# Substitutions in a nanobody against a Halobacteriales PRC-barrel protein

The target, a PRC-barrel domain containing protein from Halobacteriales: MASENTLTTSDEGKQVVTHDNEVVGQVVSVAEHSAEVNPDTDLSDTMMSKLGWSGHEETYRLEFNEIDAVVDDQVRLKSS

The starting nanobody: EVQLVESGGGLVQAGGSLRLSCVASGIIDPKALRAWYRQPPGNERDWVATIGRKRTYYADSVKGRFTVSRDNAKNTLYLQMNSLEPEDTATYYCWDNKNKIWGQGTLVTVSS

Computed backbone of the complex, before any changes:
């Protein structure tokens, strides 16, 4: 198994950013293979569609395999 | 210019309470003012609390002791801190998610 980007509870509170550095939300809980992301309050419909975030949910699930990097205070998403 | 100004910090004995305020000035979206962080002396900034759309979220270390709230009419974010412990000693910051700015911080010192 190759090393992969994972989150632990110590990563709760980190900003979630797109590949091109747009802040889209914040990690608010972490589970075994995924995290819940509380979306920013004014994301465009285009950005929400790109993220697959529909239905006006309180949080959206982020699978760890969608993570490109975890640095300092940010969780960066893969481009696709 | 948009500014965030935290206040309410000070010296308090363990077990005590403080209420922090973060007042936003300038043209700001009050709904974007929704998170508190803290930076203990000599350490990185840690998340404390966030107001989500339907509920509030807290770091495990403060659950049951801290309460975040917001008064949109006053552009003010609050943090009620109860049962304070020495480990809560830090500079507390609010965060404006839309403008991507931090406040100046307010120092909370909890003595044993």
């Amino acid at each position: 198994m190759a090393s992969e980007n994972t989150l632990t509870t110590s990563d709760e509170g980190k900003q979630v950013v797109t590949h091109d550095n747009e802040v889209v939300g914040q990690v608010v809980s972490v589970a075994e293979h995924s995290a819940e992301v509380n979306p920013d309050t004014d994301l465009s419909d285009t950005m929400m569609s790109k993220l697959g975030w529909s239905g006006h949910e309180e949080t959206y699930r982020l699978e760890f395999n969608e993570i490109d990097a975890v640095v300092d205070d940010q969780v960066r998403l893969k481009s696709s | 210019e948009v500014q965030l100004v935290e206040s309410g910090g000070g010296l308090v004995q363990a077990g005590g309470s403080l209420r922090l305020s973060c007042v936003a000035s300038g043209i700001i979206d009050p709904k974007a003012l929704r998170a508190w962080y803290r930076q203990p002396p000599g350490n990185e900034r840690d998340w404390v609390a966030t107001i989500g759309r339907k509920r509030t979220y807290y770091a495990d270390s403060v659950k049951g002791r801290f309460t975040v709230s917001r008064d949109n009419a006053k552009n003010t974010l609050y943090l009620q801190m109860n049962s304070l412990e020495p480990e809560d000693t830090a500079t507390y910051y609010c965060w404006d998610n839309k403008n991507k700015i931090w406040g100046q911080g307010t120092l909370v010192t909890v003595s044993s």

Numbering is sequential along each chain, with no antibody scheme applied. The site combined the target's strand residues, including G13, Q15, Q26, V28 and N38, with acidic loops bearing D40, D42 and E58. The nanobody's framework Y37 and W47 lay against the region around target G13, CDR2 met Q26, V28 and E58, and CDR1 and CDR3 reached toward D40. All structures and binding effects here were computed rather than measured, and may be mistaken.

## Round 1

Y57T + N97K changed two hydrogen-bonding residues of the binder. Y57 in CDR2 lay against target V28 and bonded to E58, while N97 in CDR3 bonded to target D40. The variant was a far poorer predicted binder than the start, with no reliable placement on the target. Threonine may have been too short to replace the ring, or lysine too long for the space beside D40.

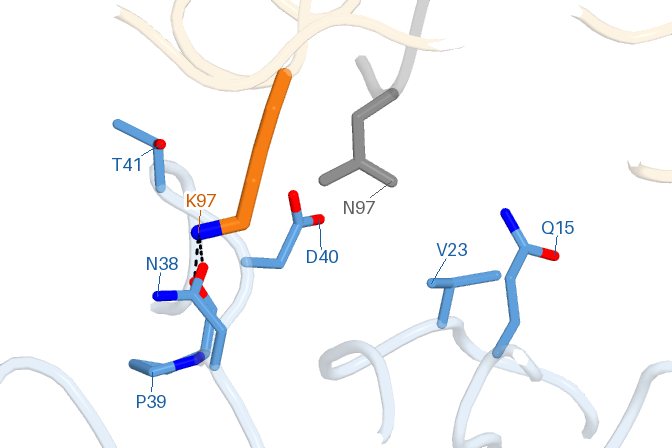
N97K near target N38, D40 and T41, with the old side chain gray, the new one orange and target residues blue. Each close-up shows one of several predicted models, with close polar atoms joined by dashes; the discussion ignores those that don't recur across predictions.

## Round 2

In CDR1, R34 hydrogen-bonded to target N38 and the P39 backbone and formed a salt bridge with D40; in CDR2, G52 grazed target N38 and E58. R34N + G52R was computed to be strongly unfavorable, and the binding mode became uncertain. Asparagine lacks arginine's reach and charge, and a new arginine elsewhere apparently did not compensate.

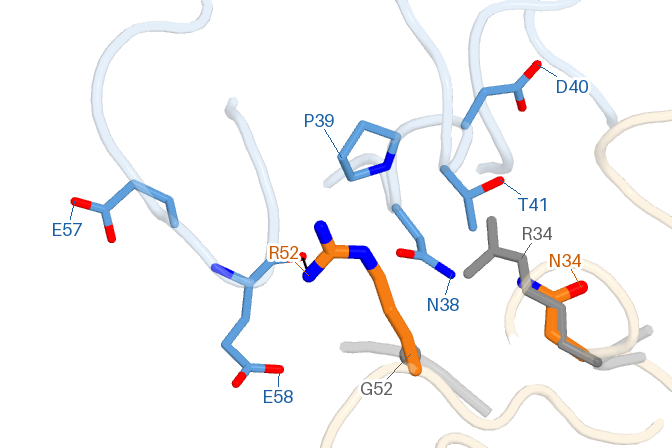
R34N and G52R with target N38, P39, D40 and E58.

## Round 3

G52K + K54G replaced the same glycine along with K54, which rested on target E58 and bonded to it through the main chain. The pair ranked much worse and gave no dependable complex. Moving the glycine along CDR2 could have reshaped the loop facing E58.

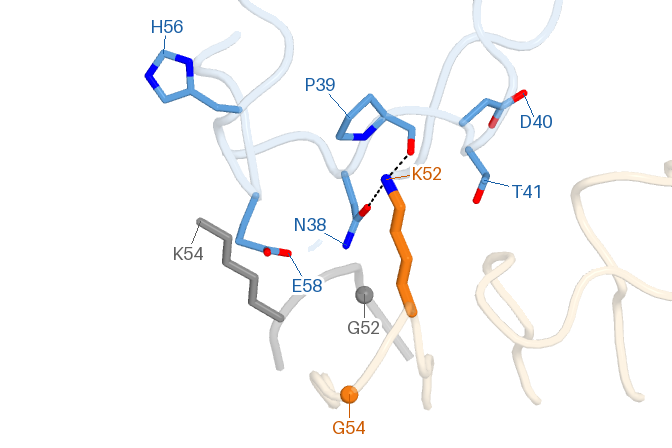
G52K and K54G beside target N38, H56 and E58.

## Round 4

Y57H + K98H altered the ring lying on target V28 and E58, and a CDR3 lysine that only brushed target D42. This design ranked better than the start and became the current lead.

H57 kept tyrosine's contacts, including the hydrogen bond, and H98 remained at the edge of D42. Elsewhere, binder W47 gained contact with target V28, K31 with T41, and R53 with P39. The smaller ring may have let the surfaces settle closer, though the two substitutions were not separated.

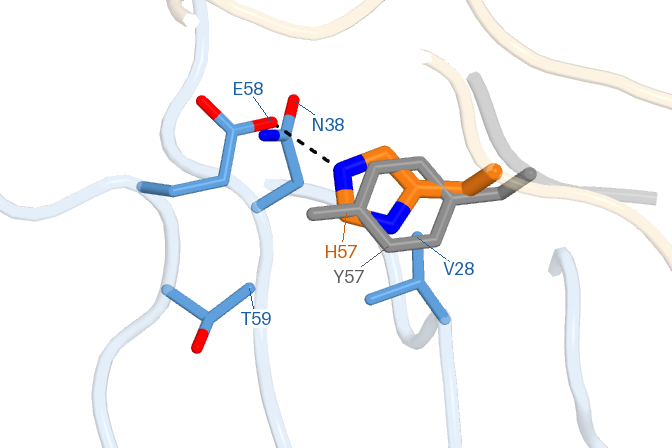
Y57H beside target V28 and E58.

## Round 5

K31R + H57P involved the CDR1 lysine now touching target T41 and the histidine on target V28 and E58. Predicted binding fell far below that of the current lead, with no well-defined pose. Proline cannot supply histidine's hydrogen bond and restricts the backbone, making it the likelier cause.

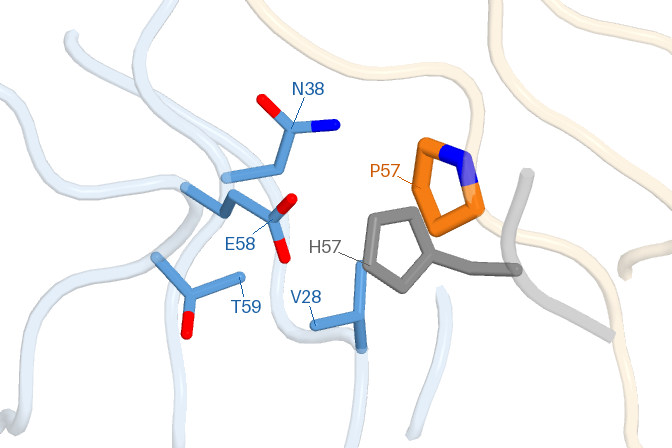
H57P near target V28, E58 and T59.

## Round 6

Both parts of G52P + R55I lay in CDR2, where G52 skimmed target N38 and E58 and R55 leaned on E58. The result was a much poorer predicted binder that could not be placed with confidence. Proline may have distorted the loop, while isoleucine removed a positive charge beside an acid.

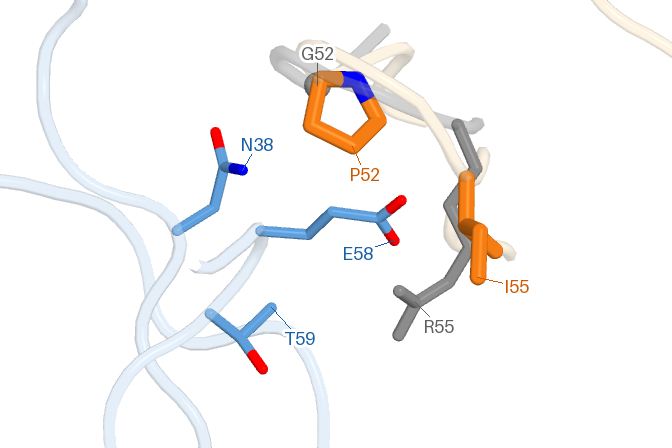
G52P and R55I next to target N38, E58 and T59.

## Round 7

I51V + K100S shortened a CDR2 residue with no steady target contact and a CDR3 lysine that rested on target V23. The change was computed to be favorable, and this variant took over as the current lead.

V51 lightly touched target N38, S100 made no lasting contact, and binder R53 lost a hydrogen bond to the target's D40 backbone. These contacts did not explain the gain, although the V23 contact appeared dispensable.

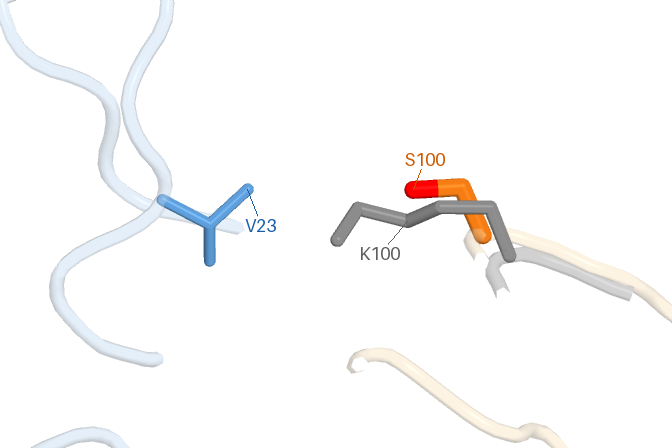
K100S beside target V23.

## Round 8

R34V + H57Y restored the original tyrosine over target V28 and E58 and replaced the arginine that now engaged target N38, P39 and T41. It ranked far worse than the current lead.

V34 had no steady contact. Y57 still touched V28 and bonded to E58, and binder R55 gained a main-chain bond to E58, but W47 left V28 and binder D60 approached the like-charged target E12. Losing the arginine's hydrogen bonds was probably costly, though the tyrosine may have contributed.

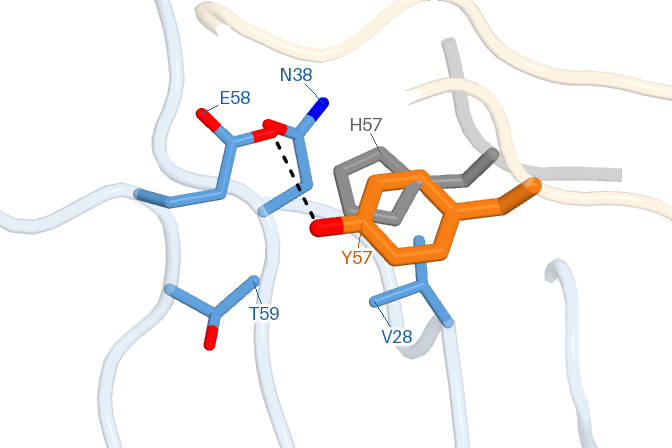
H57Y with target V28, N38 and E58.

## Round 9

T50 in CDR2 sat against target Q26 and hydrogen-bonded to it, and K54 lay along target E58. T50Y + K54Q proved highly unfavorable in the prediction, leaving no credible pose. Tyrosine may have been too bulky for threonine's place, and glutamine gave up a charge complementary to E58.

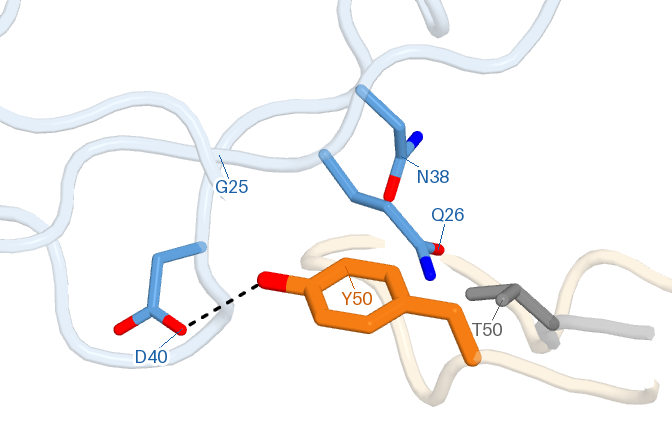
T50Y near target G25, Q26 and N38.

## Round 10

K31D + G52S changed the lysine on target T41 and the glycine near target N38 and E58. This was a far weaker predicted binder, with an unresolved binding mode. Aspartate would bring negative charge toward the target's D40 and D42, and even serine might crowd position 52.

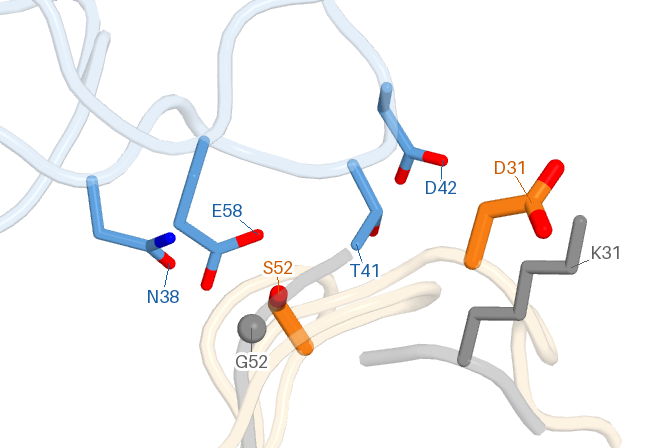
K31D and G52S, overlaid on the earlier design's pose, with target N38, T41, D42 and E58.

## Round 11

With T50K + R55S, the binder's partner for target Q26 and its arginine against target E58 were exchanged together. The design ranked much worse, and no trustworthy complex emerged. Like tyrosine, lysine may have overfilled position 50, while serine offered E58 neither length nor charge.

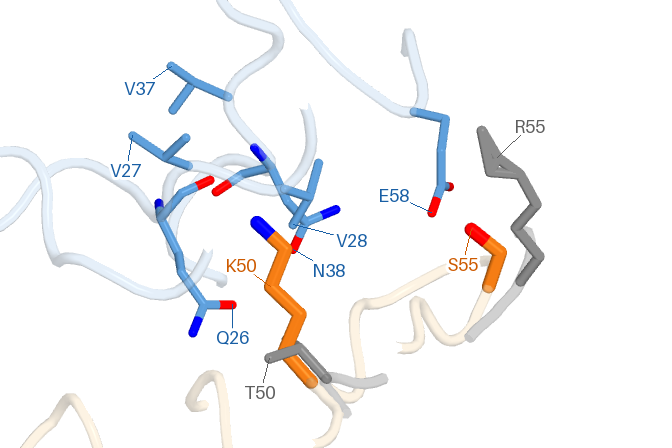
T50K and R55S, overlaid on the earlier design's pose, with target Q26, V28, N38 and E58.

## Round 12

R34H + R55S replaced two arginines, one reaching target N38, P39 and T41 and the other lying on target E58. The computed effect was severely unfavorable, and the nanobody had no clear placement. Shorter, largely uncharged side chains presumably suited this acidic surface less well.

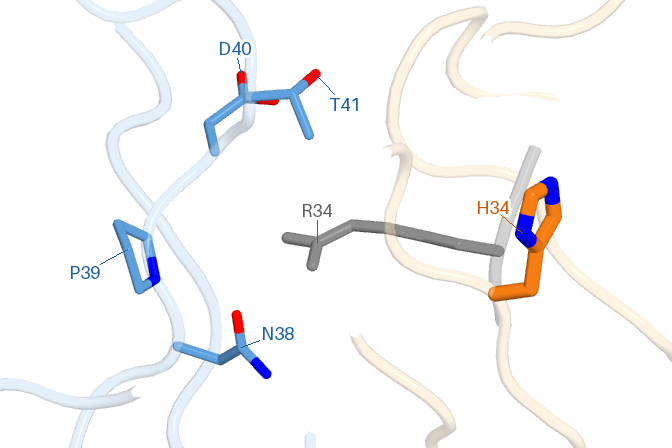
R34H with target N38, P39, D40 and T41.

## Round 13

D29 in CDR1 sat close to the like-charged target D42, and G52 bordered target N38 and E58. D29S + G52N ranked far below the current lead, without a reliable pose. Removing a repulsion would ordinarily help, so suspicion fell on the loss of glycine, although D29 could have had a structural role.

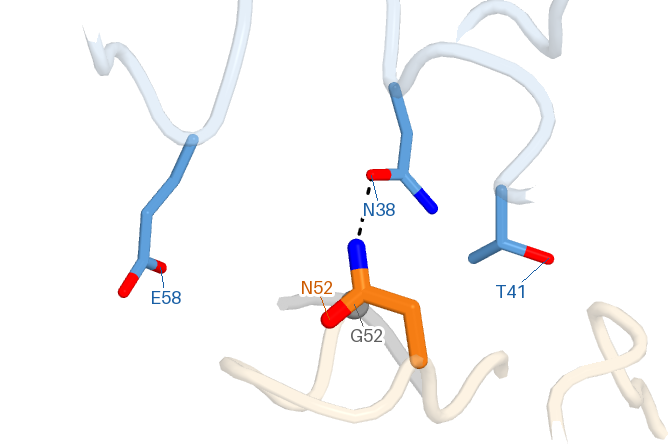
G52N among target N38, T41 and E58.

## Round 14

R55H + H98Y changed the arginine on target E58 and the CDR3 histidine, which by now hydrogen-bonded to target D42. The variant was a much poorer predicted binder.

Yet H55 stayed on E58 and added a main-chain bond, while Y98 lay against D42 and bonded to both it and target T41. Binder D60 again approached target E12. That repulsion and the lost arginine charge may have outweighed the new bonds, but the contacts alone did not account for so large a drop.

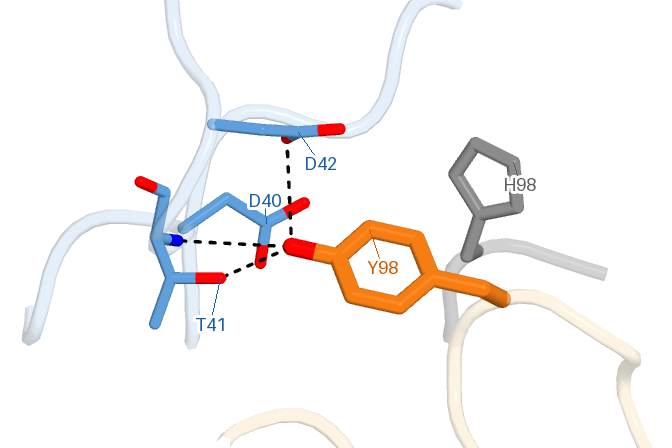
H98Y beside target D40, T41 and D42.

## Round 15

D29I + G52R revisited the aspartate near target D42 and the glycine beside target N38 and E58. The pair was computed to be strongly unfavorable, with no convincing docked arrangement. Every replacement of G52 had fared this way, suggesting a need for glycine's small size or backbone freedom, though none was tested alone.

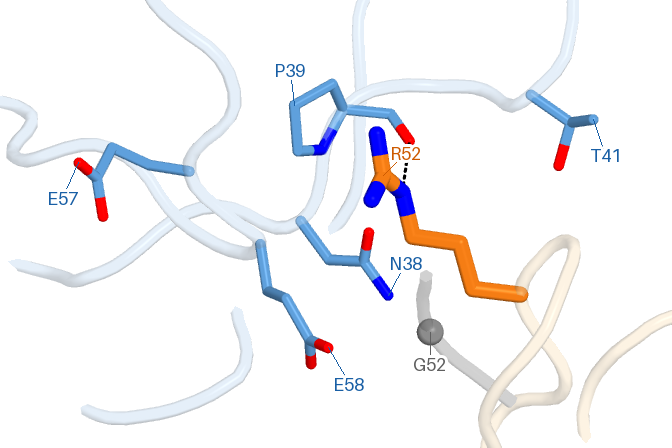
G52R near target N38, E57 and E58.

## Round 16

A32P + L33I fell in CDR1, where A32 just reached target T41 and L33 made no steady contact. The design was a better predicted binder and became the current lead.

Neither new residue consistently touched the target. However, binder K31 formed a salt bridge with target D42, and R53 settled against target H56 and bonded to its backbone. The benefit was probably indirect, perhaps from a stiffer CDR1 that positioned nearby side chains.

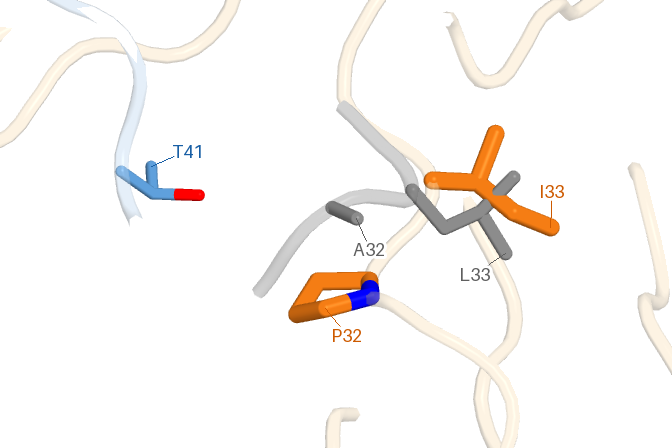
A32P and L33I near target T41.

## Round 17

K31S + H57Y replaced the lysine paired with target D42 and the histidine on target V28 and E58. It ranked far worse than the current lead.

S31 only grazed target T41 and D42, while Y57 kept histidine's contacts. Binder R34 traded its T41 contact for a D40 salt bridge, and R53 lost its H56 hydrogen bond while gaining contact with target P39. The missing K31 salt bridge was a plausible cause. In addition, binder W47 left target V28 in both returns to tyrosine, hinting that the larger ring disturbed that packing.

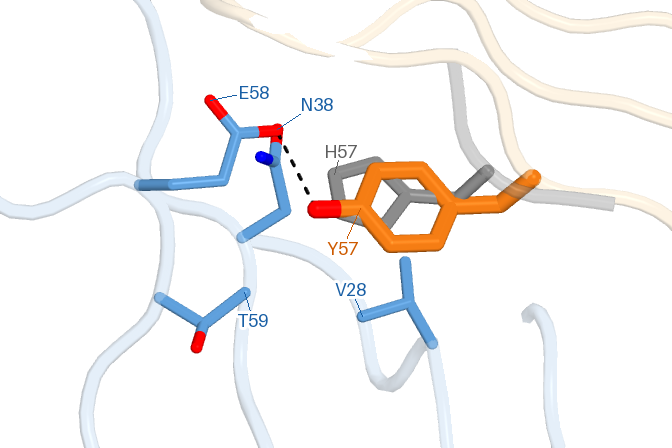
H57Y against target V28 and E58.

## What the target wants from a binder

The best design came from round 16 and carried A32P + L33I + I51V + Y57H + K100S + K98H. It ranked far better than the start, with a confidently predicted interface.

Its sequence: EVQLVESGGGLVQAGGSLRLSCVASGIIDPKPIRAWYRQPPGNERDWVATVGRKRTHYADSVKGRFTVSRDNAKNTLYLQMNSLEPEDTATYYCWDNHNSIWGQGTLVTVSS

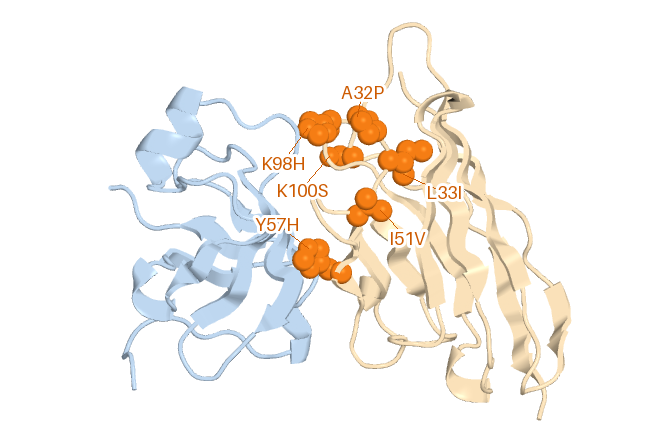
The final complex, with the target pale blue, the binder pale orange and side chains that differ from the start as orange spheres.

The predictions favor long, basic side chains facing the target's acidic loops: binder K31 paired with D42, R34 on N38 and T41, and K54 and R55 along E58. Binder R53 adds hydrogen bonds to the target's H56 and E57 backbone, while polar N97 and H98 both bond to target D40.

On the strands, the favored arrangement has binder aromatics Y37 at target G13 and Q26, W47 over E12, G13 and V28, and W95 on Q15, although none of these was varied. Position 50 appears to need a small polar residue for target Q26, and position 57 a compact, hydrogen-bonding ring for V28 and E58.

The predictions argue against replacing G52, enlarging T50, putting proline at 57, or stripping charge from 31, 34, 54 and 55. Because all substitutions came in pairs, these single-position preferences remain inferences. Improvements came from modest changes, often at positions with little direct contact, that left the main polar contacts in place.